Side-chain swaps in a minibinder against a Streptococcus iniae YhcH/YjgK/YiaL family protein

The target was a YhcH/YjgK/YiaL family protein from Streptococcus iniae, with the sequence: MIIDSLSNLSHYRFLHPNLDRAIDYLMQTDLQELSYGRHAIKGDQVFLNYGENQLIENPENKYEYHRHYADIHIVMEGAETISYGYQPQETLVDYRLQEDYGFDACQSSLEVTLKPGYFLIFFPEERHRPGGLADSGFEMVKVVVKALMDDSNQVV

The starting design was an 88-residue minibinder: MIEKKKFEFKDDEGRKIIWEIEFDKEKKKINLGEFYIFLPDGDDDSYAKITMKDVDPEEKLKQITKIGSKTSLSEIFKEFEKEIKKLI

A model of the two together, with the target as the first chain:
Amino acid sequence: MIIDSLSNLSHYRFLHPNLDRAIDYLMQTDLQELSYGRHAIKGDQVFLNYGENQLIENPENKYEYHRHYADIHIVMEGAETISYGYQPQETLVDYRLQEDYGFDACQSSLEVTLKPGYFLIFFPEERHRPGGLADSGFEMVKVVVKALMDDSNQVV
Amino acid sequence: MIEKKKFEFKDDEGRKIIWEIEFDKEKKKINLGEFYIFLPDGDDDSYAKITMKDVDPEEKLKQITKIGSKTSLSEIFKEFEKEIKKLI
């Protein structure tokens, strides 16, 4: 997991070519000018989703993970609690290659309150639970960038 | 006995980092740990926050250090580990 201010995005270049593409796009683009929906940066390898989200209070012990994509989370309006799960103890949904996700219950977690001006990256295999209520009400606006982390040219 | 500790750091980039812990000495646990990451010259409401509850310091410090090694905050998480080890 990486958390930093958006002003430091360039410090995280050279981790993976598709993260570099995502970072460069985020630094060169005024996200407030984008329409809601999906925007391709490099086909299905690098893309973003932009839109409104409904938050929930007291989310279940149910953490998402990916095997091929990293996620970059950016709050545009409001605030969001995003939890990082560790010590997975139970498979709740078996991994699905088509959608690149699975769900586990975790023994422990930490919570991130994410606000405008910051980003949060989850790498493959990192258990995370977005969509938690923070301190700015049940509605928020966010960007999620998906970057394919495969070096073997496996296309999902 | 419950001890409350507050630590403040300013990194080379001018970010202010504050971490606050509530430590239970009898259980050797962090009941609540909060990390505030502020923008350079930002106000007190301009932060990201990391919250941890019911953390075993010896087991969870390894996970926290592993998470921190993938961030620009790695030095701050190393200092956090040093301070927590003084409480054990």

The site comprised the target's N-terminal region (M1 to S5, S7, N8, H11 and Y12), strand residues Y86 and S108, and the stretch from L110 to Y118. All structures and binding effects described here were computed rather than measured.

At the start, binder K49 and T51 in strand 4 made backbone hydrogen bonds with the backbone of target T113 and E111, while binder I37, L39, S46 and A48 gathered around target Y118. The binder's helix lay against target Y86 and M1, and binder R15 formed a salt bridge with target D4. Each trial applied swaps to the best binder so far, the incumbent.

Trial 1 tested K27N/Y47P, and the short version was likely better binding. Both swaps lay in loops. Position 27 had no lasting target contact with either residue, and P47 kept the tyrosine's light contact with target K115 and Y118, though not D135. Binder L39 gained packing against target S5 and G117, and the A48 backbone gained a hydrogen bond to target Y118, while binder K49 lost its packing against target T113. Proline may have stiffened the loop in a useful shape, although this trial did not separate the swaps. Both were carried forward.

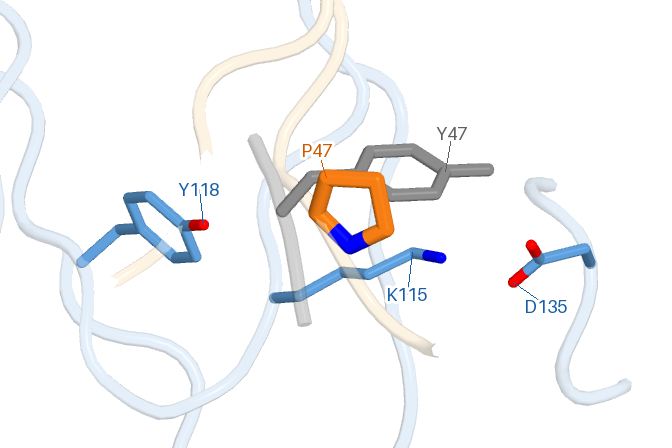
Binder Y47P beside target K115, Y118 and D135, with the old side chain gray, the new one orange and target residues blue. Each close-up shows one of several predicted models, with close polar atoms joined by dashes; the text goes by what most predictions agree on, which may be fewer bonds.

Trial 2 considered R15V/K49V/L73M. Relative to the incumbent, predicted affinity was greatly lowered, and the variant could not be placed reliably on the target. Valine in strand 2 could not reproduce the salt bridge from R15 to target D4, a plausible cost. K49 had bonded to target T113 through its backbone, which valine could in principle still do, and loop residue L73 had only grazed target I3. No single swap could be blamed, and none was kept.

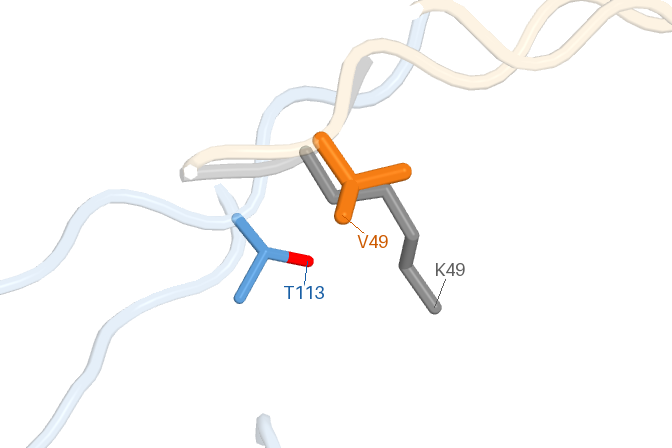
Binder K49V with target T113.

With A48I/I67L/T71R in trial 3, affinity was expected to decrease, and the incumbent stayed. In strand 4, I48 touched target I3 as well as Y118 but lacked alanine's backbone hydrogen bond to Y118. Binder I37 lost its contacts with both residues, although the S46 backbone gained a bond to target Y118. Helix position 67 still met target M1, and loop position 71 shifted from target Y12 to H11. One reading was that the bulkier isoleucine crowded out I37.

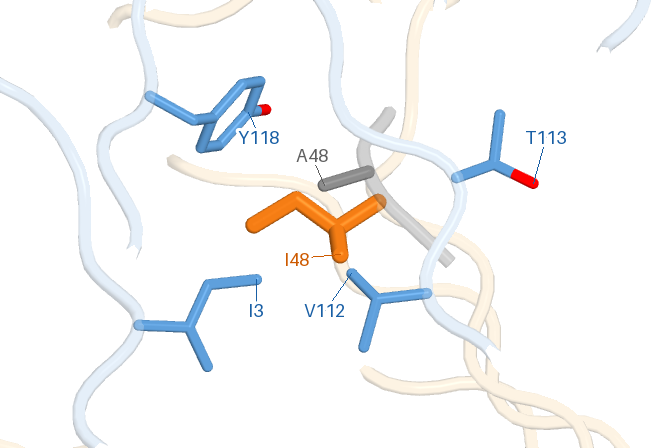
Binder A48I with target I3, V112, T113 and Y118.

Trial 4 set I37R/I50R against the incumbent, and the predicted advantage went to the incumbent by a wide margin. I37 in strand 3 had rested against target I3 and Y118, and I50 in strand 4 had lightly touched target I3, L110, E111 and V112. The variant had no dependable bound arrangement and was discarded. Long, charged side chains probably suited these largely nonpolar surroundings poorly.

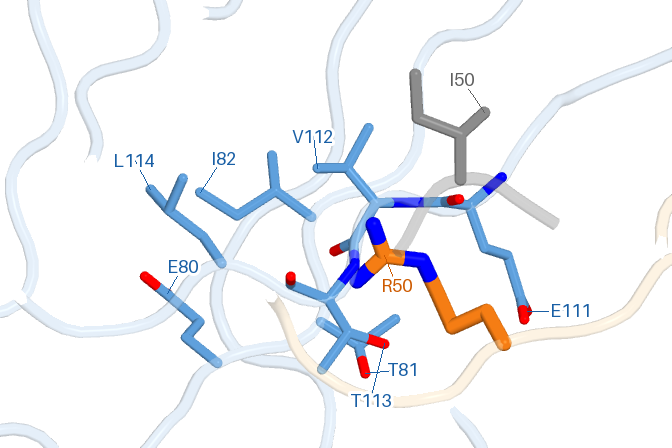
Binder I50R, laid onto the earlier design's pose, with target E80 to I82 and E111 to L114.

Carrying Q63L/L73Y in trial 5, the binder was predicted to attach with about equal firmness. In the helix, L63 extended the glutamine's contact with target Y86 to Y84 and L110. Y73 hydrogen-bonded to the backbone of target I3, which leucine had only brushed, and leaned on D4. Binder K66, K70 and S72 also gained contacts, while K60 lost its packing against target Y86. The added contacts brought no evident benefit, and the swaps were not retained.

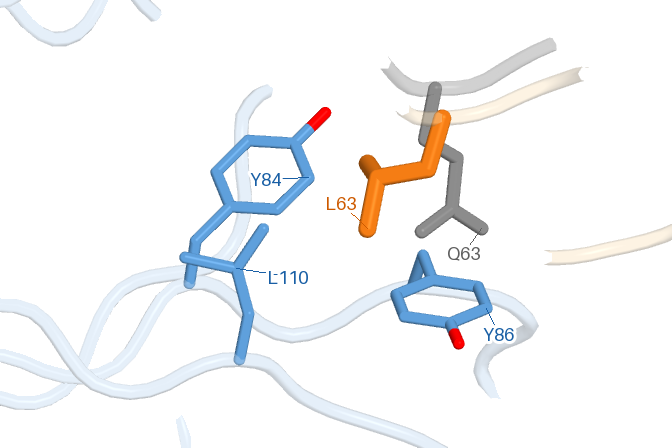
Binder Q63L with target Y84, Y86 and L110.

For E13D/K49R/K60R in trial 6, the verdict was likely much worse binding, and the incumbent stood. Loop residue E13 had skimmed target N8 and H11, K49 had paired with the backbone of target T113, and helix residue K60 had lain against target Y86. Every swap preserved charge, yet no credible complex emerged. Side-chain length or shape presumably mattered somewhere, but the contacts did not show where.

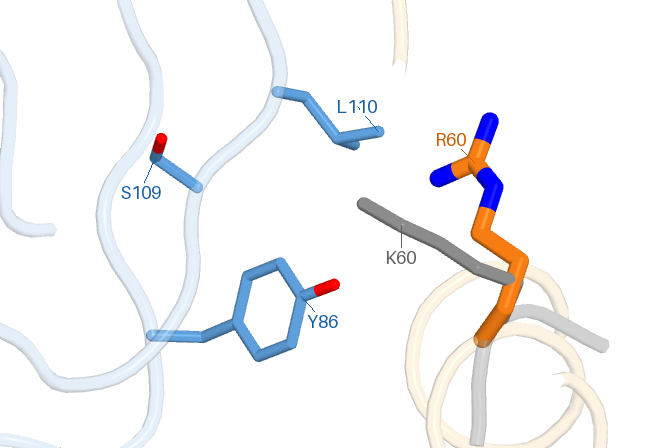
Binder K60R with target Y86, S109 and L110.

Trial 7 examined K6E, which neither raised nor lowered computed affinity appreciably. This strand 1 position made no persistent target contact before or after the swap, consistent with its tolerance of a charge reversal. The incumbent kept K6.

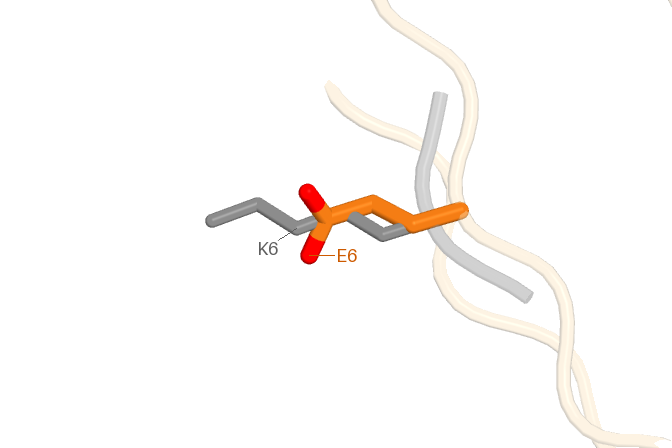
Binder K6E, with no target residue close enough to be drawn.

With D11S/E59K/K60Q in trial 8, affinity was expected to increase, and the variant became the incumbent. Q60 replaced the lysine's packing against target Y86 with a hydrogen bond, an interaction well suited to an amide. Next to it in the helix, K59 only brushed target Y86 and Q87, much as E59 had brushed Q87. Position 11 in strand 1 still had no steady partner, and binder I37 lost its packing against target Y118. The new bond was a possible source of the gain, but no swap was tested in isolation here.

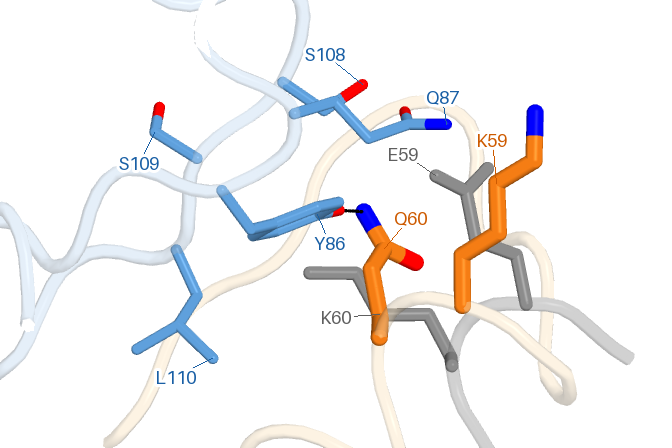
Binder K60Q and E59K with target Y86, Q87, S108, S109 and L110.

In trial 9, E13G/L39Y versus the incumbent gave a large predicted advantage to the incumbent. Loop residue L39 had fitted against target S5, G117 and Y118, with its backbone bonded to Y118, whereas E13 had been peripheral. Tyrosine may have been too large for that space, or glycine may have loosened the other loop. The variant's placement was too uncertain to distinguish these explanations, and it was dropped.

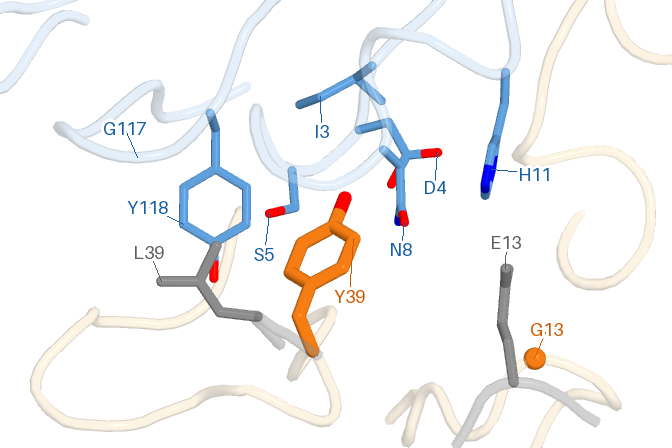
Binder L39Y and E13G with target I3, D4, S5, N8, H11, G117 and Y118.

Carrying F38N in trial 10, the binder was predicted to attach far less firmly, with no trustworthy bound structure, so F38 stayed. Its marginal contact with target Y118 did not explain so large a loss. Lying in the loop between I37 and L39, the aromatic ring may have supported the binder's own fold in a way that a small polar side chain could not.

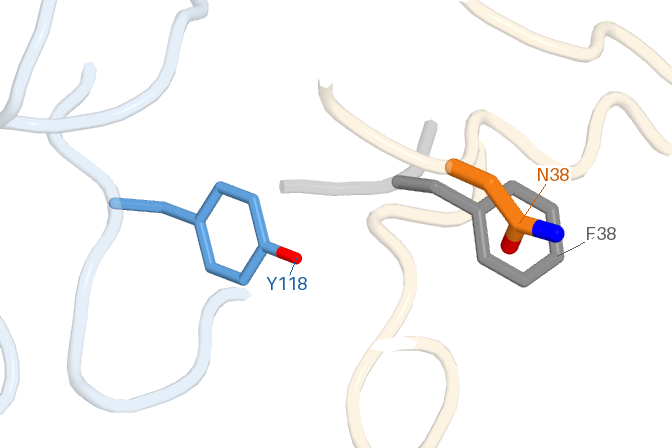
Binder F38N with target Y118.

The short version for R15E in trial 11 was likely worse binding. The salt bridge to target D4 gave way to a close approach of negative charges, and a new hydrogen bond from E15 to target N8 apparently did not compensate. This single swap supported a preference for positive charge opposite D4, in keeping with trial 2. R15 was retained.

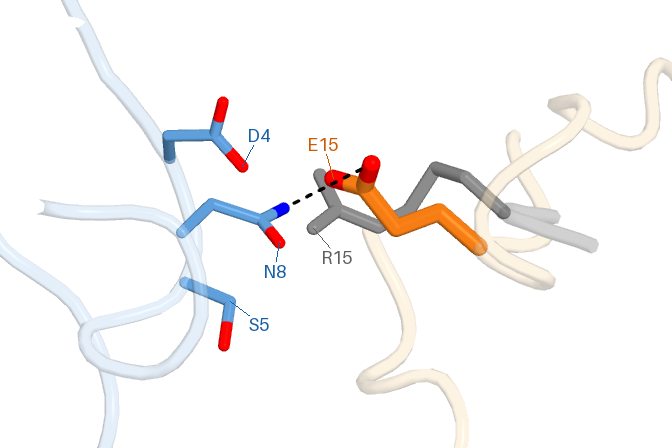
Binder R15E with target D4, S5 and N8.

Trial 12 considered P47G. Modelled affinity fell far below that of the incumbent, which kept its proline. Glycine made the same glancing contacts with target K115 and Y118, but binder I37 lost its packing against target I3, L39 against target G117, and the A48 backbone no longer bonded to target Y118. The latter two interactions had appeared with proline in trial 1, suggesting that its restricted backbone helped to position neighbouring residues.

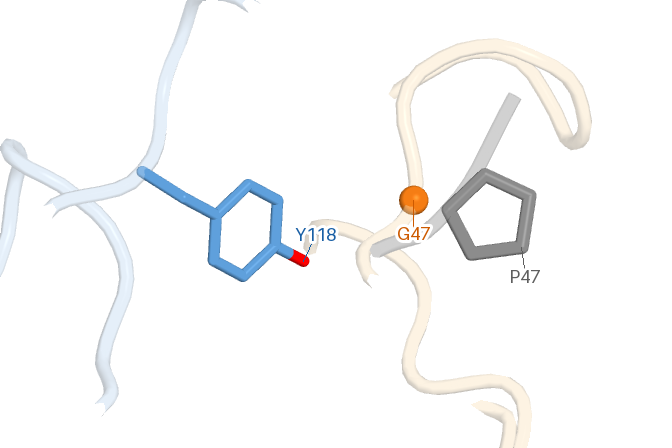
Binder P47G with target Y118.

With K59E in trial 13, affinity was expected to increase greatly, and the swap was carried forward. Where lysine had only grazed target Y86 and Q87, glutamate hydrogen-bonded to Y86 and lay against it. Binder M52 also gained contact with target Y86, K49 regained its packing against target T113, and S72 bonded to target N8. Because this restored the starting residue, the gain in trial 8 had probably come from D11S, K60Q or both, despite E59K.

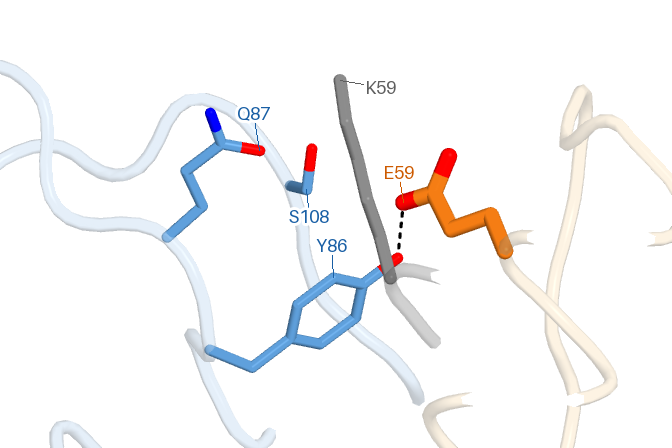
Binder K59E with target Y86, Q87 and S108.

Trial 14 matched S46G/A48N/I50V against the incumbent, and predicted binding strongly favored the incumbent. Loop residue S46 had hydrogen-bonded to target K115, A48 had sat against target Y118, and I50 had reached target L110. Glycine removed a hydroxyl, valine shortened a nonpolar side chain, and asparagine added bulk where isoleucine had also accompanied a loss. Any of these could have contributed. No convincing complex was obtained, and the swaps were rejected.

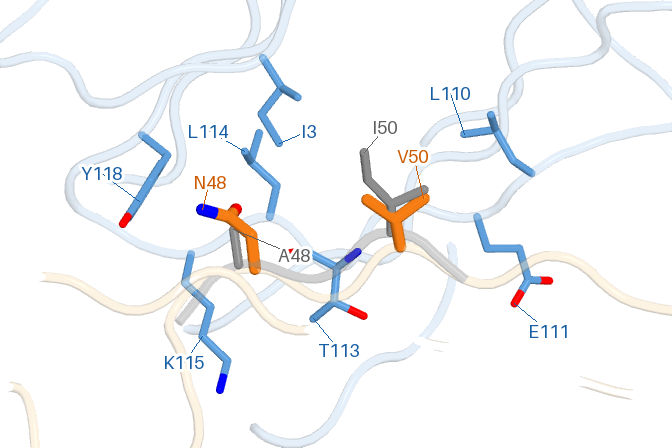
Binder A48N and I50V with target I3, L110, E111, T113, L114, K115 and Y118.

Carrying T51H/Q63M in trial 15, the binder was expected to attach far less firmly, and the incumbent remained. T51 had paired with the backbone of target E111, and Q63 had rested against target Y86, but the variant could not be positioned with confidence. Since leucine had been tolerated at position 63 in trial 5, loss of the strand-favoring threonine was a plausible, though unisolated, cause.

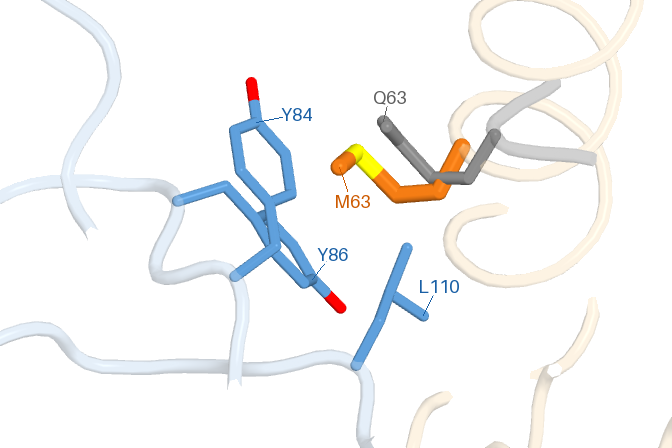
Binder Q63M with target Y84, Y86 and L110.

The best design came from trial 13, differed from the start by D11S/K27N/Y47P/K60Q, and was predicted to bind far better than the starting design. Its sequence was: MIEKKKFEFKSDEGRKIIWEIEFDKENKKINLGEFYIFLPDGDDDSPAKITMKDVDPEEQLKQITKIGSKTSLSEIFKEFEKEIKKLI

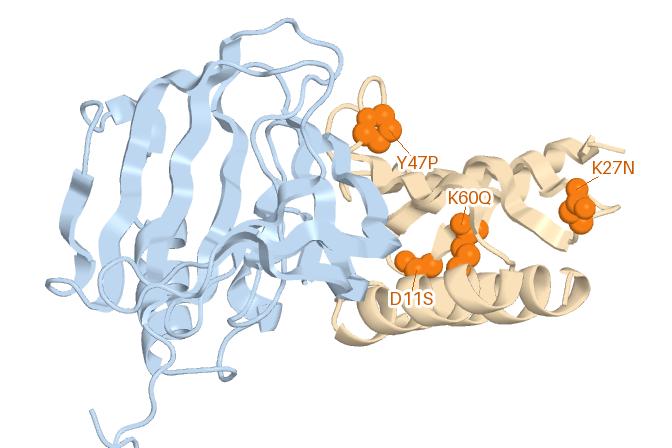
The final complex, with the target pale blue, the binder pale orange and side chains that differ from the start shown as orange spheres.

Overall, the predictions favored a binder strand paired with target E111 and T113 through K49 and T51, supported by nonpolar side chains: I37, L39 and a small A48 around target Y118, and I50 against target L110. Rigid P47 and aromatic F38 were favored despite little direct contact. Target D4 was best met by positively charged R15, and target Y86 by glutamate rather than lysine at binder position 59, alongside M52 and Q63. Binder I67, K70 and S72 covered the target's N-terminal region. The predictions argued against negative charge opposite target D4, glycine at binder position 47 and asparagine at 38. Less certainly, because the swaps came in groups, they also disfavored charge at binder positions 37 and 50, extra bulk at 39 and 48, and replacement of K49 or T51.